Mutating a nanobody against a Toprim domain-containing protein

The target is a Toprim domain-containing protein from Trebonia kvetii.

Target sequence: MPTRIYNPMAFEAAEKLGYIGISEGEFDAVILTTECGIPTVGVPGVDTWAKHKEWRLLFDGFESVLIFRDQDEPGLKLAQRIMSDVNNARVVNLPGKDPNETFLKHGREAIRHAAGL

Starting nanobody, numbered sequentially along the chain: QVQLQESGGGLVQAGGSLRLSCAASGSISSIDTMGWYRQAPGKEREFVAAIRGSGIAVYADSVKGRFTISRDNAKNTVYLQMNSLKPEDTAVYYCAVFRRGSSSVSYWGQGTQVTVSS

This is the structural model for those sequences.
């Protein structure tokens, strides 16, 4: 996969709302954006995030940056790195293992409630 | 479309300084990022520094403390002041614009050669 930010059109909606989500992959970013009303972009992983220091500037100016991490060790490392690099970033604690599973089992409002929305 | 024109490259002795400039033709928003990347022969293009219209900047570790990026929003121009230059800074330096809303760098300049001699 080419190195890039996934679902970048979500930035426009996020600017209007004052918050933006970050997920590790494109699939969860699209689910969060389209099904849950949480504009979310995807990043490829911790090593790629760390290599692209310029990406942190894309998240400046939001009131909240909502991290939807994978529930594995690489996902934890990515979330920790993003929180260290980006102001106002925090992890959303979902009742399911990821946004797709949470959406399917608990619905969009469970995700939005977990995000504080 | 945005076109980027770099200037200010050249040959300099180690320990010297250079100032790179890049003027953009076309519309650049204050929320867009302007910056600099560099590529030495046989190596991957690497990030050097970037700045938003607000003035918030980030730097690669290898240049932090020696390079300063600045931006003139009225002129759509970004600058890179390079001090304490080392031979390992030798590269083609590319101006870049990264629009917020793009998946990667949106526009690249043609590049300007910086050569730092012994």
């Amino acid at each position: 996969m080419p190195t890039r930010i996934y679902n970048p059109m979500a930035f426009e909606a996020a600017e209007k709302l004052g918050y933006i989500g970050i997920s590790e992959g494109e699939f969860d970013a699209v689910i969060l954006t389209t099904e849950c009303g949480i504009p979310t972009v995807g990043v490829p992983g911790v090593d790629t995030w760390a290599k692209h220091k310029e990406w942190r500037l894309l998240f400046d100016g939001f009131e909240s940056v909502l991290i939807f991490r994978d529930q594995d060790e690489p996902g934890l490392k990515l979330a920790q790195r993003i929180m260290s690099d980006v102001n106002n970033a925090r992890v959303v604690n979902l009742p399911g293992k990821d946004p797709n599973e949470t959406f399917l089992k608990h619905g969009r409002e469970a995700i939005r409630h977990a995000a504080g929305l | 479309q945005v076109q980027l024109q770099e200037s200010g490259g050249g040959l300099v002795q180690a320990g010297g300084s250079l100032r790179l400039s890049c003027a953009a033709s076309g519309s650049i928003s204050s929320i867009d990022t302007m910056g600099w990347y560099r590529q030495a022969p046989g190596k991957e293009r690497e990030f050097v520094a970037a700045i938003r219209g607000s003035g918030i900047a980030v730097y690669a570790d290898s240049v932090k403390g020696r390079f300063t990026i600045s931006r003139d929003n009225a002129k759509n121009t970004v600058y890179l002041q390079m001090n304490s230059l080392k031979p390992e800074d030798t590269a083609v330096y590319y101006c870049a614009v990264f629009r917020r809303g793009s998946s990667s760098v949106s526009y690249w300049g043609q590049g300007t050669q910086v050569t730092v001699s012994s």

All structures here are computed, so every effect on binding is a prediction and not a measurement.

1. The first mutant carries T33→V in the binder's CDR1, where threonine only grazes target L57. It ranks far worse than the starting design, which remains the incumbent, the best design so far. The model cannot place the mutant on the target with confidence. Valine is about the size of threonine but has a methyl in place of the hydroxyl, so that polar group may matter in these surroundings, although the faint original contact does not explain the drop.

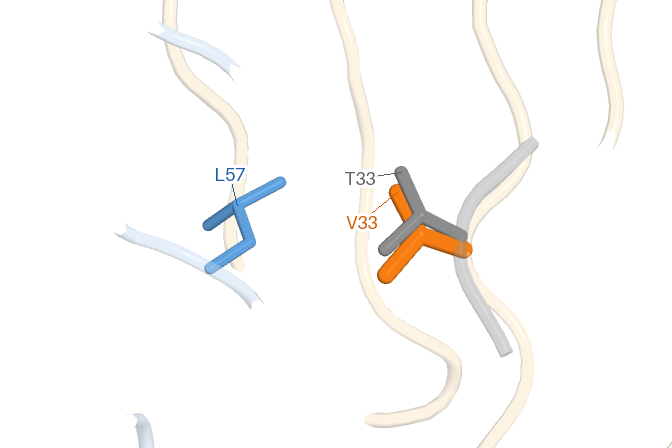
T33→V near target L57, with the mutant laid onto the earlier pose, the old side chain in gray, the new in orange and the target residue in blue. The close-ups each come from a single predicted structure, whose polar contacts are dashed; the text goes by what most predictions agree on, which may be fewer bonds.

2. V105→P alters a CDR3 residue that has no steady contact with the target. Predicted binding is greatly reduced, and no reliable complex emerges. Proline restricts the backbone and removes its amide hydrogen, so the likely cost is to the shape of CDR3, which presents binder F98, R100 and S103 to the target.

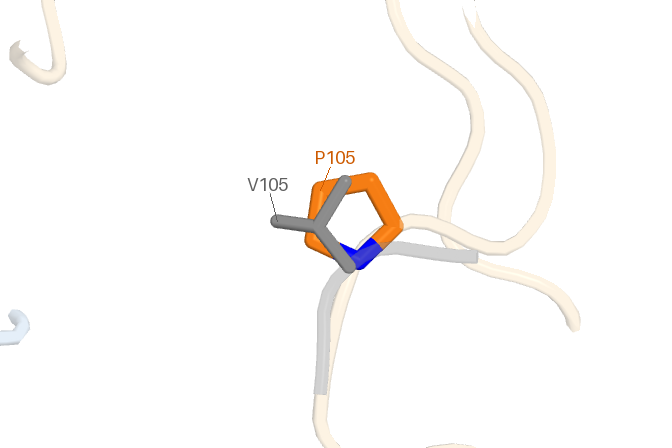
V105→P, with no target residue close enough to be drawn.

3. In CDR2, S54→K puts a long, positively charged side chain where serine lightly brushes target D60. By the model, this mutant is much less likely to bind, and its placement is uncertain. Lysine can pair with aspartate, but only if the geometry allows. Here binder R52 already forms a salt bridge with D60, and another bulky cation may crowd that arrangement.

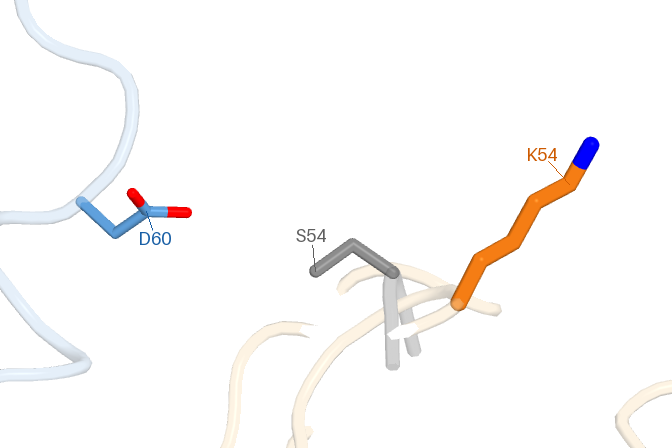
S54→K beside target D60.

4. I56→N exchanges a hydrophobic CDR2 residue, in marginal contact with target L57 and D60, for a polar amide. The mutant ranks worse than the incumbent. Asparagine rests against both residues and hydrogen-bonds to D60, while binder S103 gains contacts with target I5 and W55. However, binder F98 loses its packing with target W55 and L58, and binder E44 loses its salt bridge to target K51. The new polar contacts apparently do not repay what is lost elsewhere.

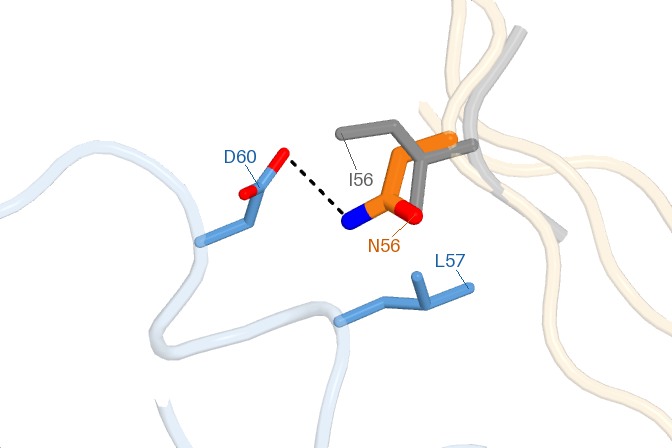
I56→N with target L57 and D60.

5. This mutant combines F98→Y and R100→G in CDR3. F98 lies against target E54, W55 and L58. R100 lies along target F11, E15, L58 and F62, forms a salt bridge with E15, and hydrogen-bonds to the backbone of L58 and D60. Predicted affinity decreases sharply, and the model finds no convincing pose. Glycine removes the side chain behind that network, while tyrosine adds a hydroxyl beside hydrophobic residues. Either mutation could be responsible.

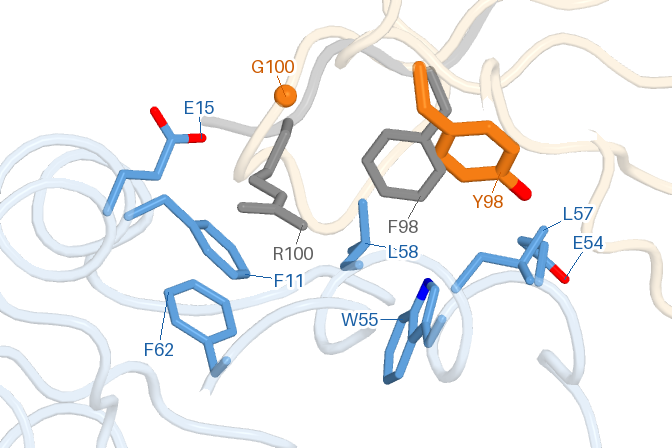
F98→Y and R100→G laid onto the earlier pose, among target F11, E15, E54, W55, L58 and F62.

6. R99→K and R100→F change neighboring binder arginines. R99 makes no lasting target contact, whereas R100 spans the site around target E15, L58 and F62. The pair ranks far worse, with no dependable binding arrangement. Phenylalanine offers a hydrophobic surface but no charge or side-chain hydrogen bonds, which makes it a plausible cause. An effect of K99 on the loop cannot be excluded.

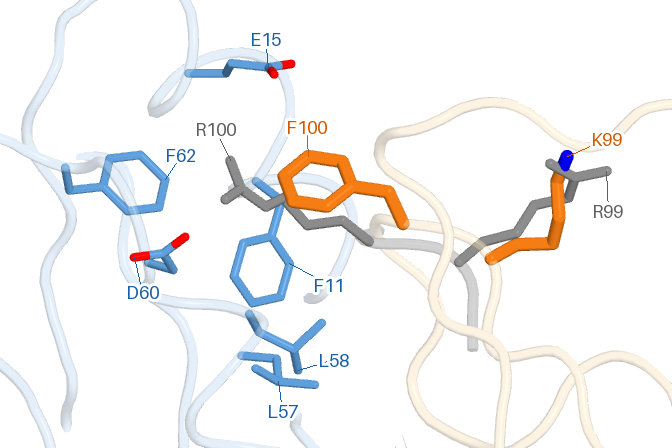
R99→K and R100→F near target F11, E15, L57, L58, D60 and F62.

7. R52→Y in CDR2 comes with S103→L in CDR3. R52 leans on target L57 and D60, hydrogen-bonds to their backbone and pairs with the charge of D60. S103 touches target R4 and shares a backbone hydrogen bond with target I5. Predicted binding is strongly reduced, and the complex is too uncertain for contacts to be read. A rigid ring may fit poorly at 52, or leucine may disturb the close backbone approach at 103, but this mutant cannot separate the two.

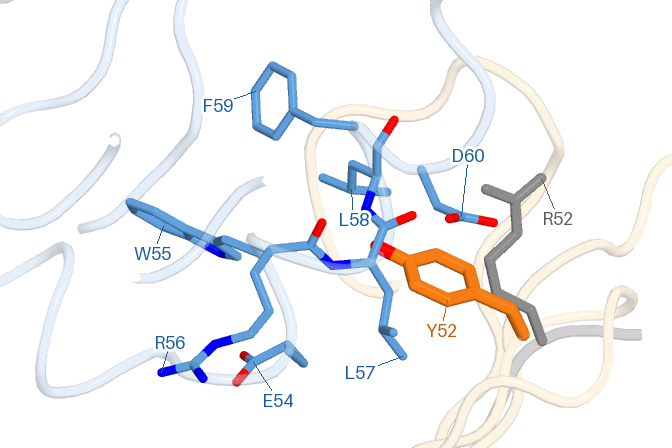
R52→Y laid onto the earlier pose, beside the target stretch from E54 to D60.

8. T33→V returns, now together with R52→A. In the incumbent, T33 skims target L57, and R52 makes its salt bridge and backbone hydrogen bonds around target L57 and D60. The mutant ranks better and becomes the incumbent, so both mutations are carried forward. V33 now presses against target L57 and L58, and binder A52 and I56 also meet L57. Binder S54 hydrogen-bonds to D60 and the backbone of binder Y59 to target K53, although the salt bridge from binder E44 to target K51 disappears. Since T33→V alone ranks far worse, the residue at 52 decides how the valine design fares. Removing arginine may let a hydrophobic cluster close around L57, but whether alanine needs the valine is untested.

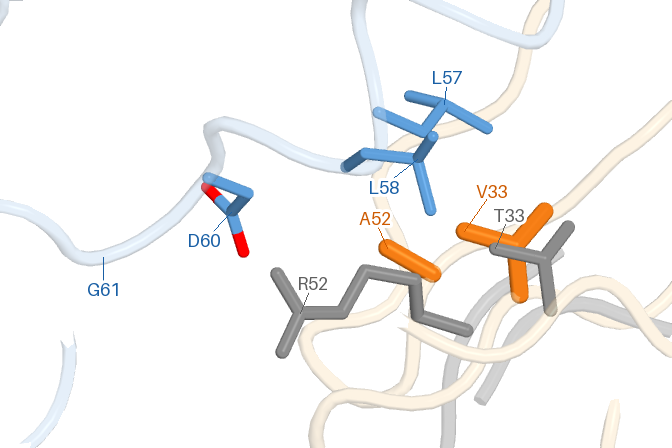
T33→V and R52→A with target L57, L58, D60 and G61.

9. R100→F is made alone on the new incumbent, whose arginine contacts target F11, L58 and F62, pairs with E15 and bonds to the backbone of L58 and D60. Predicted affinity decreases steeply. The ring sits against E15 and F62 but makes none of those polar interactions. Binder V33 also parts from target L58 and binder F98 from target W55, while binder S103 trades its backbone bond with target I5 for simple packing. This suggests that arginine helps seat the wider interface.

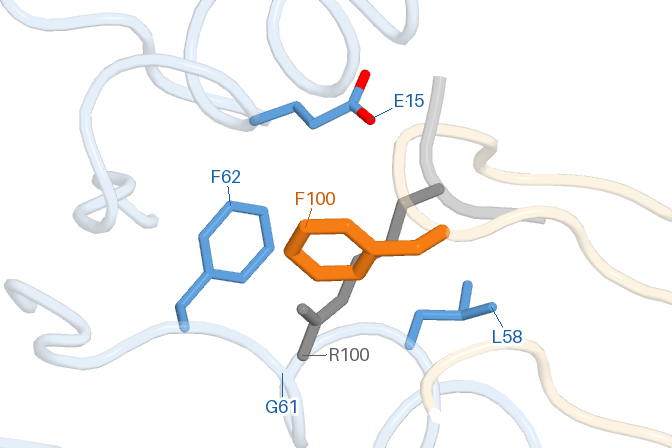
R100→F with target E15, L58, G61 and F62, the old binder laid onto the new pose.

10. The binder mutations V33→I and F98→P affect residues that share target L58, with V33 also touching L57 and F98 touching E54 and W55. The model rates this mutant far less likely to bind and gives it no trustworthy position. Proline removes a broad aromatic surface and constrains the base of CDR3, while isoleucine adds bulk nearby. The damage could come from either or both.

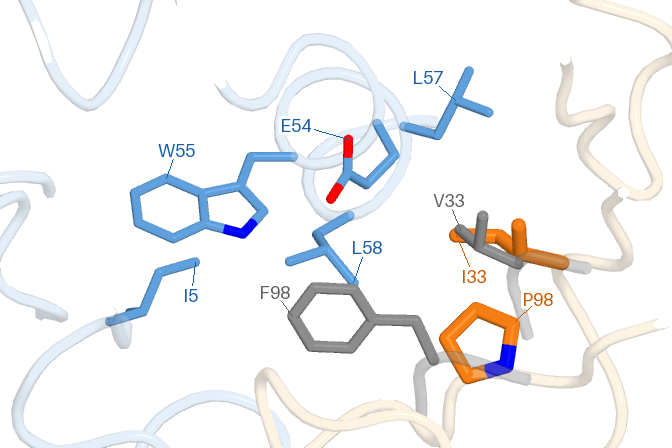
V33→I and F98→P near target I5, E54, W55, L57 and L58.

11. R100→N substitutes a short, neutral amide for the binder arginine that links target E15 to the backbone of L58 and D60. It ranks far worse than the incumbent, and no well-defined complex results. Asparagine can donate hydrogen bonds, so polarity alone seems insufficient. The site probably calls for the reach and charge of arginine as well.

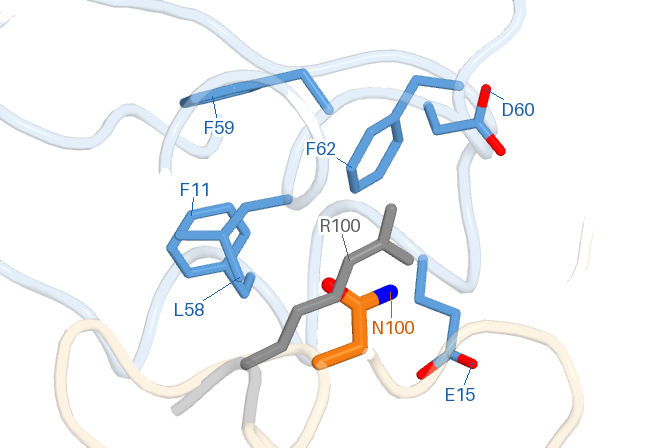
R100→N facing target F11, E15, L58, F59, D60 and F62.

12. Here R100→N is paired with I56→L. Binder I56 rests on target L57, and R100 holds its network around target E15 and L58. Predicted binding is again greatly reduced. This time there is a pose to inspect: L56 keeps the contact with L57, but N100 only just reaches target F11 and E12. Binder F98 loses target W55, and binder S103 loses its backbone bond to target I5. Given the previous mutant, the loss of arginine is probably enough to explain the result.

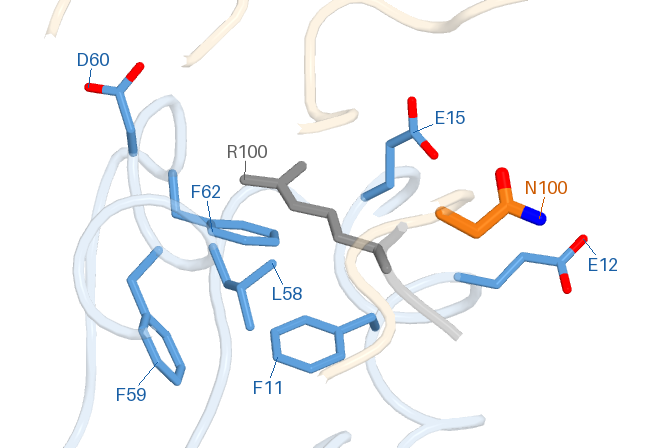
R100→N with target F11, E12, E15, L58, D60 and F62.

13. V58→A and Y59→G trim adjacent CDR2 side chains. V58 contacts target K53, R56 and L57, and Y59 hydrogen-bonds to K53 through its backbone. Predicted binding is essentially unchanged, and the incumbent stays. A58 retains only the contact with K53, which G59 scarcely reaches. The lost contacts appear to contribute little overall, a reminder that a residue can sit in an interface without being essential to it.

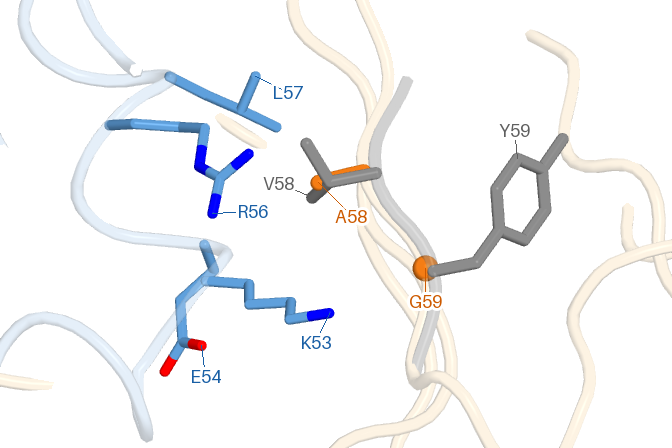
V58→A and Y59→G beside target K53, E54, R56 and L57.

14. Y59→F removes a hydroxyl from the binder residue whose backbone bonds to target K53, and R100→H replaces the partner of target E15. A large decrease in predicted affinity follows, with no credible pose. Histidine is shorter than arginine and mostly uncharged at neutral pH, so it is unlikely to bridge the same groups. That fits the other substitutions at 100, although F59 is not tested separately.

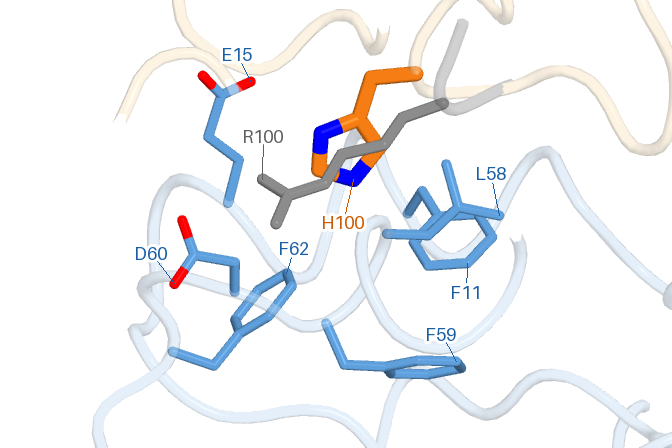
R100→H among target F11, E15, L58, F59, D60 and F62.

15. R100→H is next combined with S103→D. Both sit in CDR3, where arginine engages the target's E15 site and serine lies against target R4 while bonding to the I5 backbone. This mutant ranks far worse, and the model cannot settle on how it docks. Aspartate might in principle pair with R4, but there is no sign of a rescue. Together the mutations make the loop more negative, which may suit the neighborhood of E15 poorly.

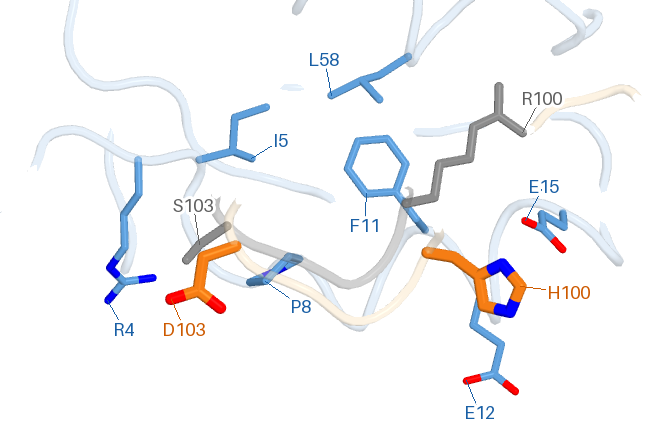
R100→H and S103→D near target R4, I5, P8, F11, E15 and L58.

16. V33→M and V58→F enlarge two binder valines, the first touching target L57 and L58, the second target K53, R56 and L57. By the model, binding becomes much less likely, and no clear pose is found. Both replacements are hydrophobic, so shape is a likelier problem than polarity. One or both may overfill the space along this target helix.

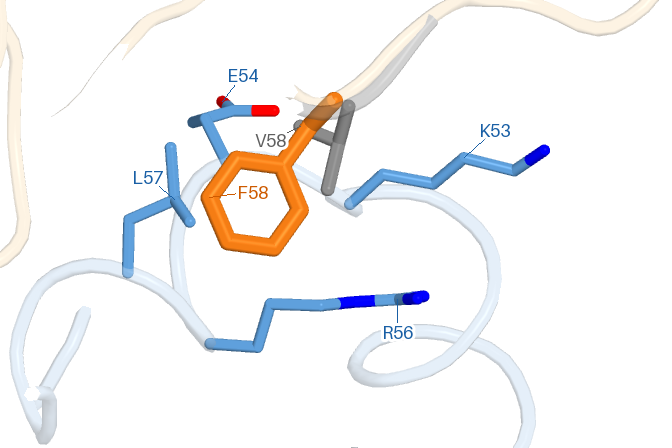
V58→F laid onto the earlier pose, with target K53, E54, R56 and L57.

17. A52→L lengthens a CDR2 side chain whose only target contact is L57. Predicted binding is improved, and the mutant becomes the incumbent. Leucine reaches both target L57 and D60, and binder Y37 gains packing against target E54. In exchange, binder S54 gives up its hydrogen bond to D60 and binder I56 its contact with L57. Leucine plausibly fills space that alanine leaves empty, without returning a charge to the hydrophobic cluster.

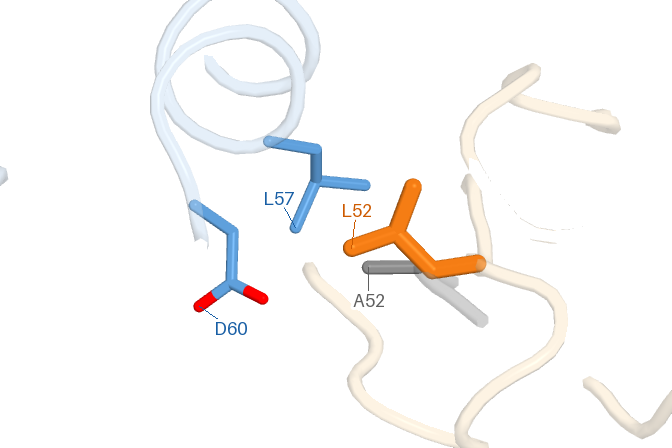
A52→L with target L57 and D60.

The best design overall is mutant 17, which carries T33→V and R52→L relative to the starting nanobody. It ranks far better than the start, and its interface is modeled with confidence.

Final sequence: QVQLQESGGGLVQAGGSLRLSCAASGSISSIDVMGWYRQAPGKEREFVAAILGSGIAVYADSVKGRFTISRDNAKNTVYLQMNSLKPEDTAVYYCAVFRRGSSSVSYWGQGTQVTVSS

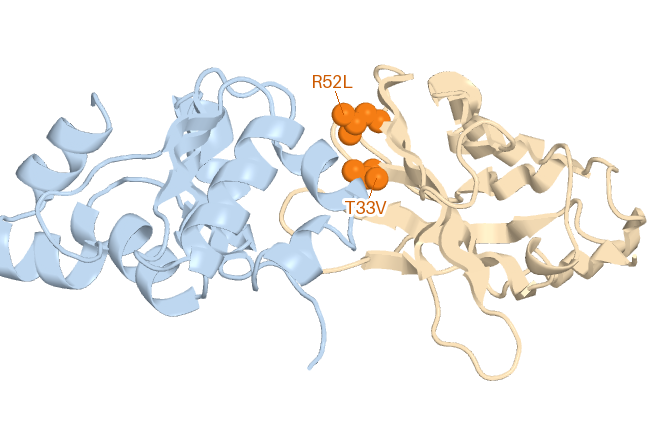
The whole final complex, with the target in pale blue, the binder in pale orange and the side chains that differ from the start as orange spheres.

The predictions favor, above all, keeping arginine at binder position 100. Its long side chain lies across target F11, L58 and F62, pairs with E15 and bonds to the backbone of L58 and D60. Phenylalanine or asparagine alone greatly reduces predicted binding, as does every combination containing glycine or histidine there. In the same loop, the best design keeps an aromatic F98 against target W55 and L58, and a small S103 that touches target R4 and P8 and pairs with the backbone of I5.

Around target L57, the model prefers aliphatic side chains of moderate size, chosen together: valine at binder position 33 with leucine, or less favorably alanine, at 52. The starting salt bridge to target D60 is dispensable in that setting, and binder positions 58 and 59 tolerate trimming. The framework also takes part, with binder Y37 and F47 meeting target E54 and binder D61 pairing with target K53, although binder K64 brings a like charge close to that lysine. These framework positions remain untested.

The predictions argue against valine at binder position 33 while arginine remains at 52, and against proline at 105, lysine at 54 or asparagine at 56 in the starting design. They also disfavor methionine at 33 together with phenylalanine at 58. What they favor is a snug hydrophobic fit around target L57 that leaves the CDR3 contacts in place.